Side-chain swaps in a minibinder against an ArsR family regulator

This site on an ArsR family transcriptional regulator from the Terrabacteria group mixes two kinds of chemistry. Aromatic and aliphatic side chains lie close to acidic and basic ones, so a binder has to cover greasy surface while leaving charged groups either paired or in water. The binder here was a helical minibinder of 93 residues. All structures and binding changes below were computed, and none was measured.

Target sequence: MVSTGGHEDRLFAALANGTRREVLRLLREGGPQPVQALAAHFDMRRPSLSEHLRVLREAGLVSGERTGRQRIYRLEAFRLAEVREWLGPYERLWPERTCRSTCERTSDSPE

Starting binder sequence: SSEQLIRSFWRNLGELAGGHLGRGLIALGNAETEAEARRLARRITAVMPIAALVRFFRAYVRANARENGERISDEQVDALVDEFERMIRDLAS

In the starting model, binder helices 1 and 4 surrounded target F12, with helix 4 also reaching target E8, D9 and R20. Binder helices 2 and 3 and the following loop covered target Y90 and W94. Every swap was made in the binder and compared with the running best, initially the starting design.

Round 1 combined V47->M/P49->Y, and predicted affinity was lower. Binder V47 in helix 3 had rested against target L93 and W94, and binder P49 in the loop against target Y90. The variant could not be placed reliably on the target. The larger side chains may have crowded this patch, but neither could be blamed individually. Both were dropped.

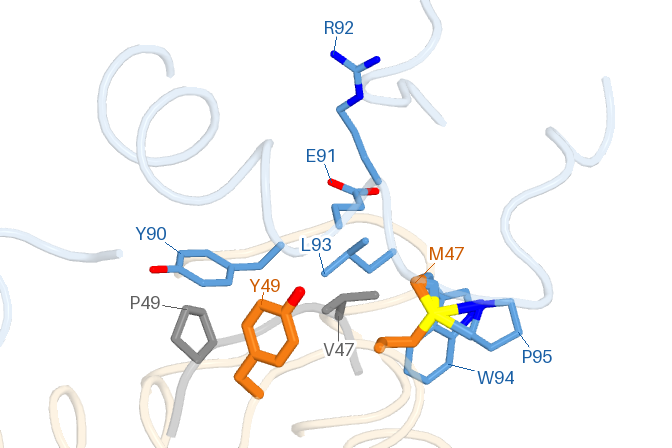
V47->M/P49->Y near target Y90, L93 and W94, with old side chains in gray, new ones in orange and target residues in blue. Here and below, any dashes link polar atoms that lie close in one sampled model; the text follows the consensus of the predictions, so the two can differ.

Round 2 tried R23->K in helix 2 and left predicted affinity about the same. The arginine had only grazed target R105, and the lysine found no lasting partner, suggesting a peripheral position. The running best stayed as it was.

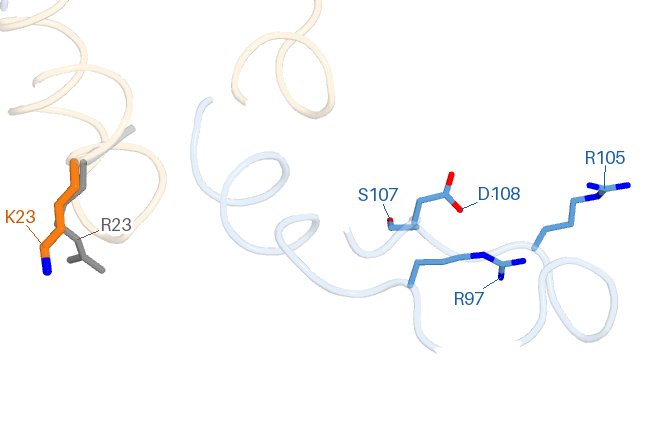
R23->K with target R97, R105, S107 and D108.

In round 3, A59->V in helix 4 was strongly favored by the calculation. Alanine had touched only target D9, whereas valine also reached target F12 and A13. Its extra methyl groups probably filled a small gap against the target helix, burying more nonpolar surface. This variant became the running best.

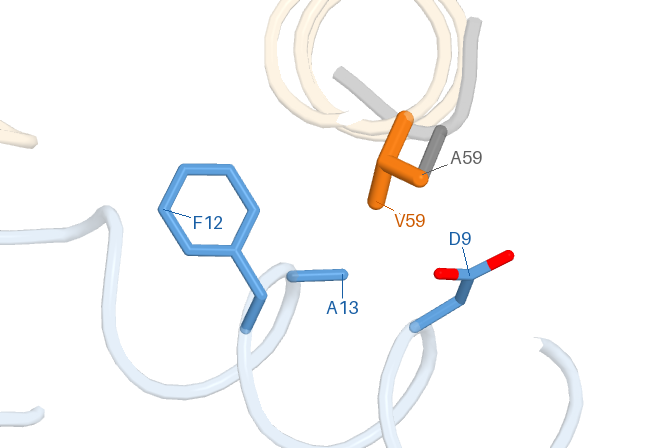
A59->V beside target D9, F12 and A13.

Round 4 made E67->D, also in helix 4, and predicted affinity was higher. Both acids formed a hydrogen bond to target N17 and a salt bridge with target R20, so the contacts did not explain the gain. Perhaps the shorter aspartate gave up less freedom to hold the same partners. The swap was carried forward.

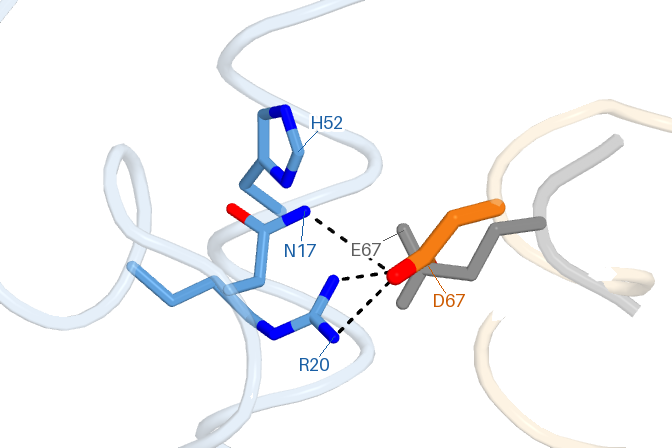
E67->D with target N17, R20 and H52.

Round 5 introduced L16->W in helix 1, which underperformed in silico. Leucine had nestled among target F12, L15, V83 and L87. Tryptophan retained these neighbors and added target W86, but its large, rigid ring may have strained the fit in this hydrophobic cluster. Leucine stayed.

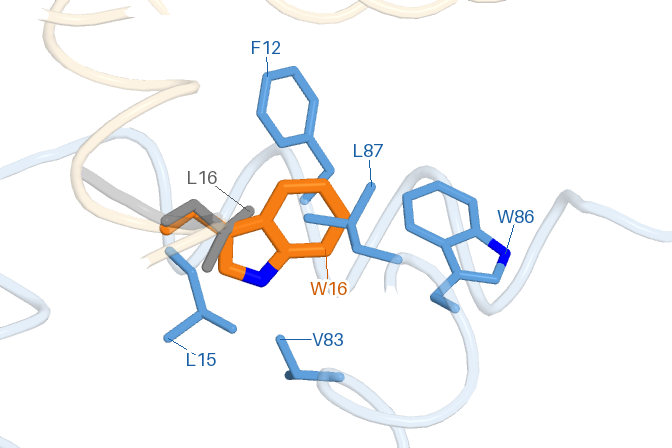
L16->W among target F12, L15, V83, W86 and L87.

In round 6, R55->L in helix 4 was predicted to destabilize the complex. Arginine had formed salt bridges with target E8 and D9 and a hydrogen bond to the backbone of target G5. Leucine merely leaned on target S3. Leaving the acidic patch without a polar partner was the likely cost, and the swap was discarded.

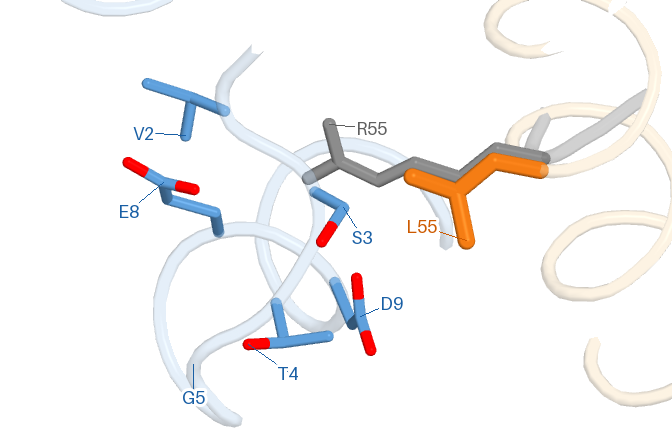
R55->L near target S3, G5, E8 and D9.

Round 7 tested M48->I in the loop after helix 3, with a neutral predicted effect. Either side chain lay against target Y90, so a branched hydrophobic group apparently served as well as a flexible one. Methionine was retained.

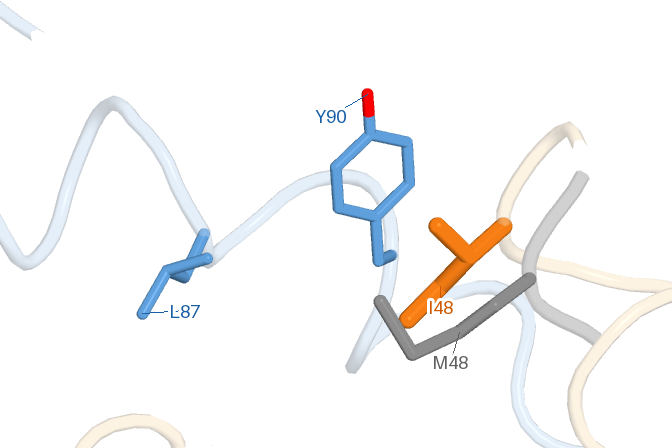
M48->I beside target L87 and Y90.

For round 8, N12->M in helix 1, the calculation showed no real preference. Asparagine had touched target A16 and hydrogen-bonded to target R21, while methionine lay against both and target F12 without that bond. Elsewhere, binder E15 gained a salt bridge with target R21, and binder L16 lost contact with target L87. The gains and losses may have cancelled, and the swap was not kept.

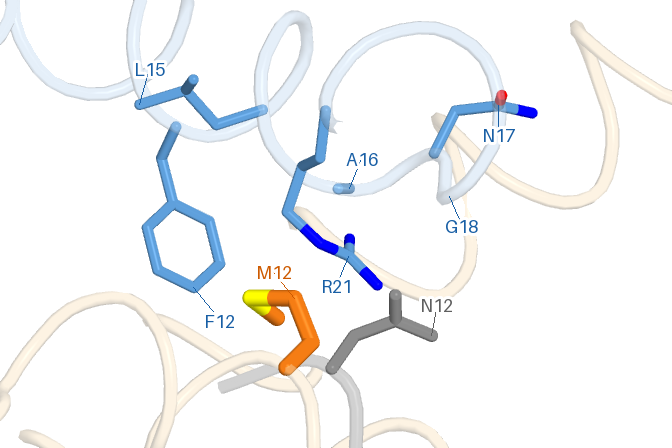
N12->M with target F12, A16 and R21.

Round 9 paired E15->Q/V59->F, and predicted affinity was much lower. Binder position 15 in helix 1 stayed against target R21, though without its negative charge. Phenylalanine at binder position 59 kept target D9 but lost target F12 and A13. A ring too large for the space that valine filled seemed a plausible cause, although the swaps were not tested separately. Neither was adopted.

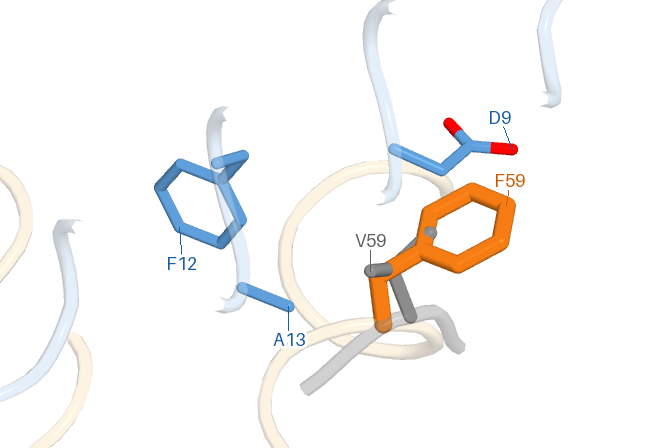
V59->F beside target D9, F12 and A13.

Round 10 tried M48->W, and predicted affinity hardly moved. Tryptophan preserved the loop's contact with target Y90 and extended to target L87, with no evident return on the added surface. The running best was unchanged.

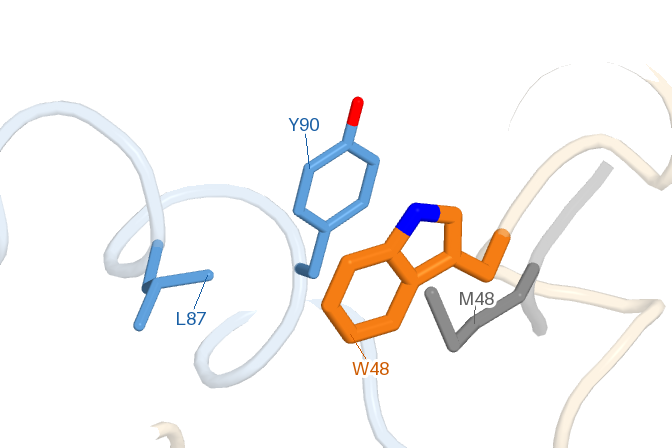
M48->W beside target L87 and Y90.

In round 11, R43->D in helix 3 performed about as well as the running best in silico. Both residues touched target W94. Since reversing the charge made so little difference, this contact probably depended little on electrostatics. Arginine remained.

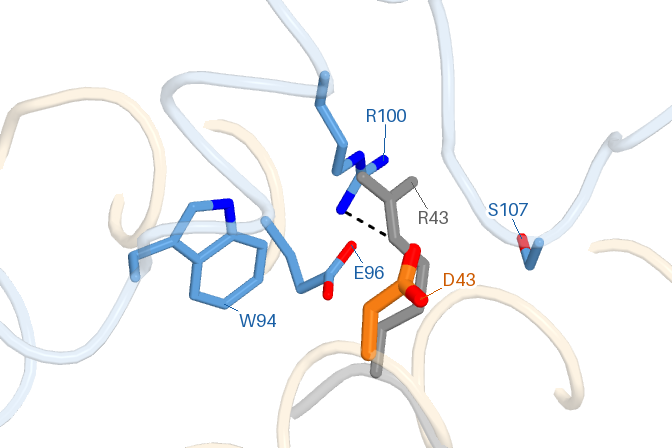
R43->D with target W94, E96 and R100.

Round 12 made F56->L in helix 4, which was predicted to stabilize the complex. Phenylalanine had contacted target F12 alone, while leucine reached target W86 as well. The smaller, nonplanar side chain may have settled more easily against the two rings. This variant became the running best.

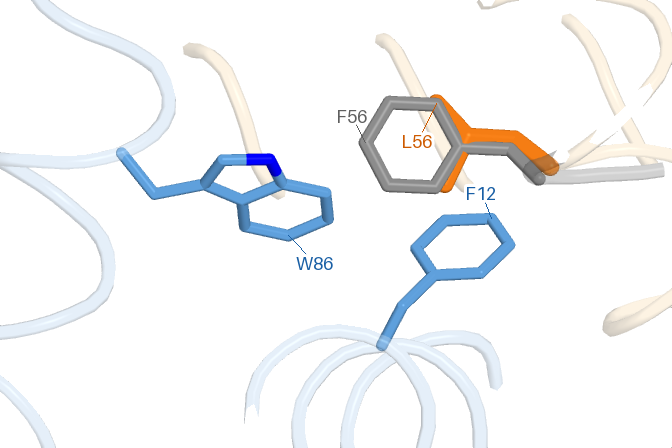
F56->L with target F12 and W86.

Round 13 tested L16->R, and the predicted effect was strongly negative. Leucine had occupied the cluster of target F12, L15, V83 and L87, but with arginine no dependable bound arrangement emerged. Burying a charge among hydrocarbons is costly, which offered a likely explanation. The swap was rejected.

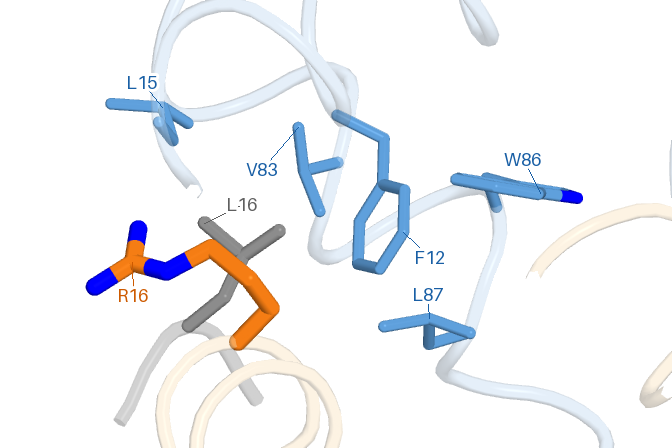
L16->R with target F12, L15, V83, W86 and L87.

In round 14, G19->S in the loop between helices 1 and 2 made no appreciable difference to predicted affinity. Glycine had only brushed target E91, whereas serine made fuller contact and a hydrogen bond with it. That bond may simply have replaced one to water. Glycine stayed.

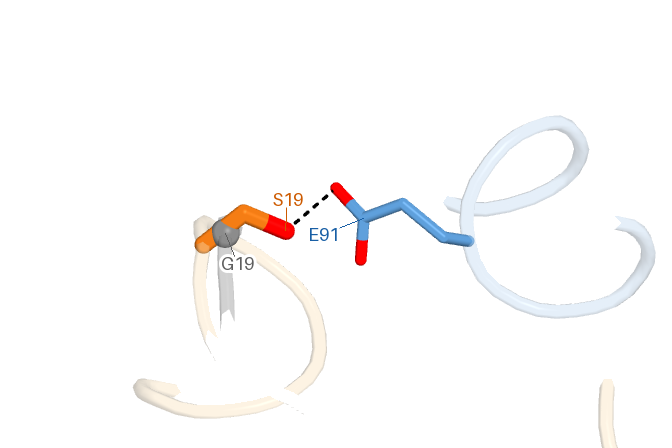
G19->S beside target E91.

Round 15 introduced R39->A in helix 3, which the calculation neither favored nor disfavored. Neither side chain held a persistent contact with the target, consistent with a position outside the interface. The swap was not carried forward.

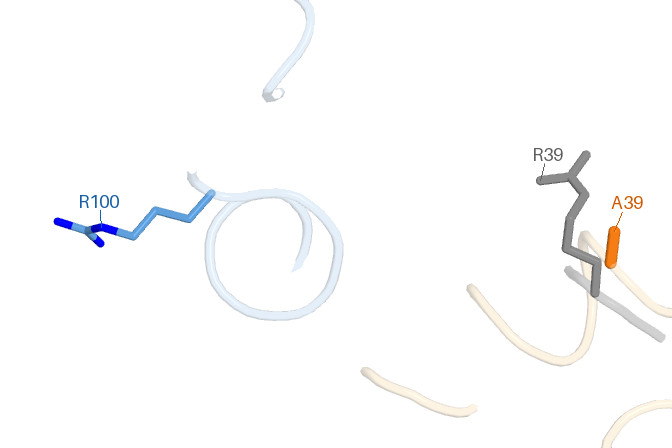
R39->A with target R100.

Round 16 combined G19->Y/R55->T and was disfavored by the calculation. Tyrosine, like glycine, scarcely met target E91. Threonine gave up the arginine's salt bridge with target D9 and found no stable replacement, while binder L16 lost target L87. The missing polar partner echoed round 6, but a cost from the tyrosine could not be excluded. Both swaps were dropped.

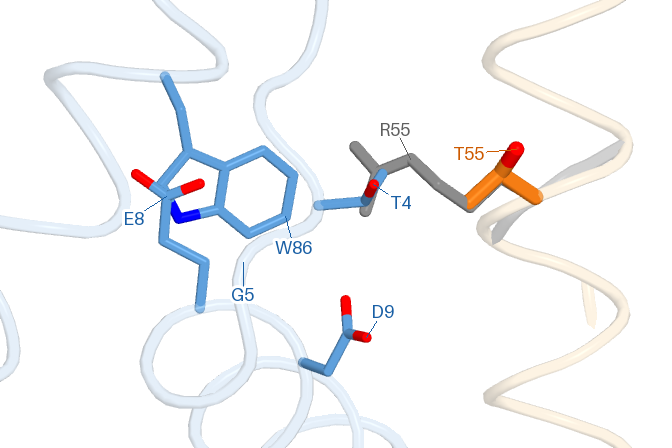
R55->T near target T4, E8 and D9.

Round 17 paired L16->I/Y60->M, which outperformed the running best in silico. Isoleucine kept target F12 and L15 but no longer reached target V83 or L87. Methionine in helix 4 touched target A16, as tyrosine had. Binder N12 traded its packing against target A16 for a hydrogen bond to that residue's backbone and settled against target R21, while binder D67 gained packing with target N17. Binder F9 lost target F12, and binder R66 lost a salt bridge with target E51. The interface may have reseated a little, but these mixed changes gave no clear explanation, and neither swap could take the credit alone. Both were carried forward.

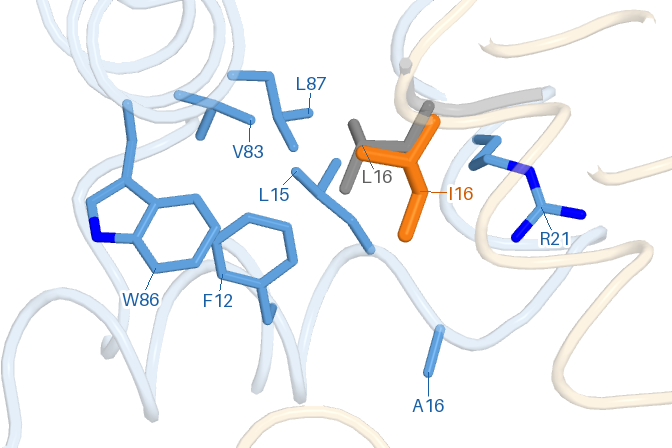
L16->I among target F12, L15, V83 and L87.

In round 18, R55->H left predicted affinity essentially level. The arginine's salt bridges with target E8 and D9 gave way to hydrogen bonds with target T4 and D9, and binder V59 lost contact with target F12. Set beside the leucine and threonine variants, this suggested that a polar link to target D9 mattered more than a full positive charge. Arginine was retained.

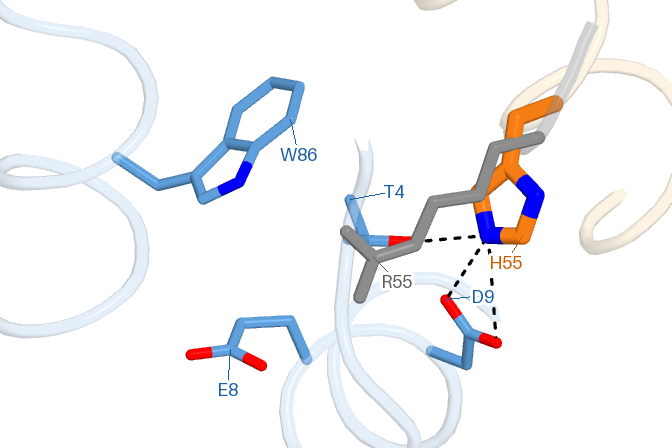
R55->H near target T4, E8 and D9.

The best design overall was that of round 17, carrying L16->I/F56->L/A59->V/Y60->M/E67->D. Its predicted affinity was much higher than that of the start, and its interface was modelled with confidence.

Final binder sequence: SSEQLIRSFWRNLGEIAGGHLGRGLIALGNAETEAEARRLARRITAVMPIAALVRLFRVMVRANARDNGERISDEQVDALVDEFERMIRDLAS

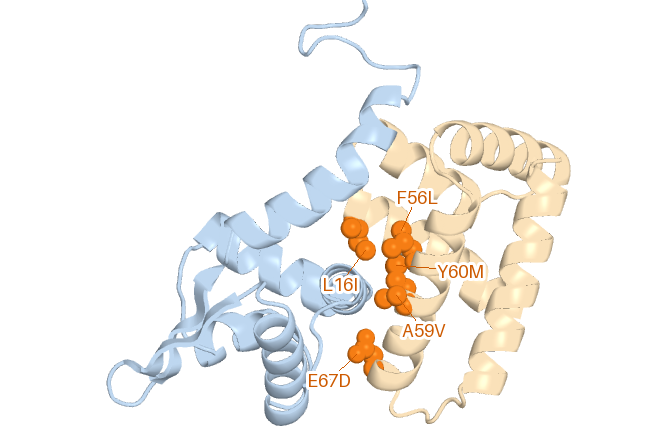
The whole final complex, with the target in pale blue, the binder in pale orange and side chains that differ from the start as orange spheres.

The predictions favored moderately sized aliphatic side chains around target F12: valine at binder position 59, leucine at 56, and isoleucine at 16 together with methionine at 60. On the flanks they favored polar partners, with arginine or histidine at binder position 55 facing target D9, and aspartate over glutamate at binder position 67 facing target N17 and R20. Binder H20, L21, I44, V47 and P49 covered the patch around target Y90 and W94, though none was varied alone. Binder position 48 accepted different hydrophobic shapes, and the single swaps at 12, 19, 23, 39 and 43 made little predicted difference. The calculations argued against tryptophan or arginine at binder position 16 and against losing the polar contact at 55. On the evidence of paired swaps only, they also discouraged an aromatic ring at 59 and enlarging 47 and 49 together.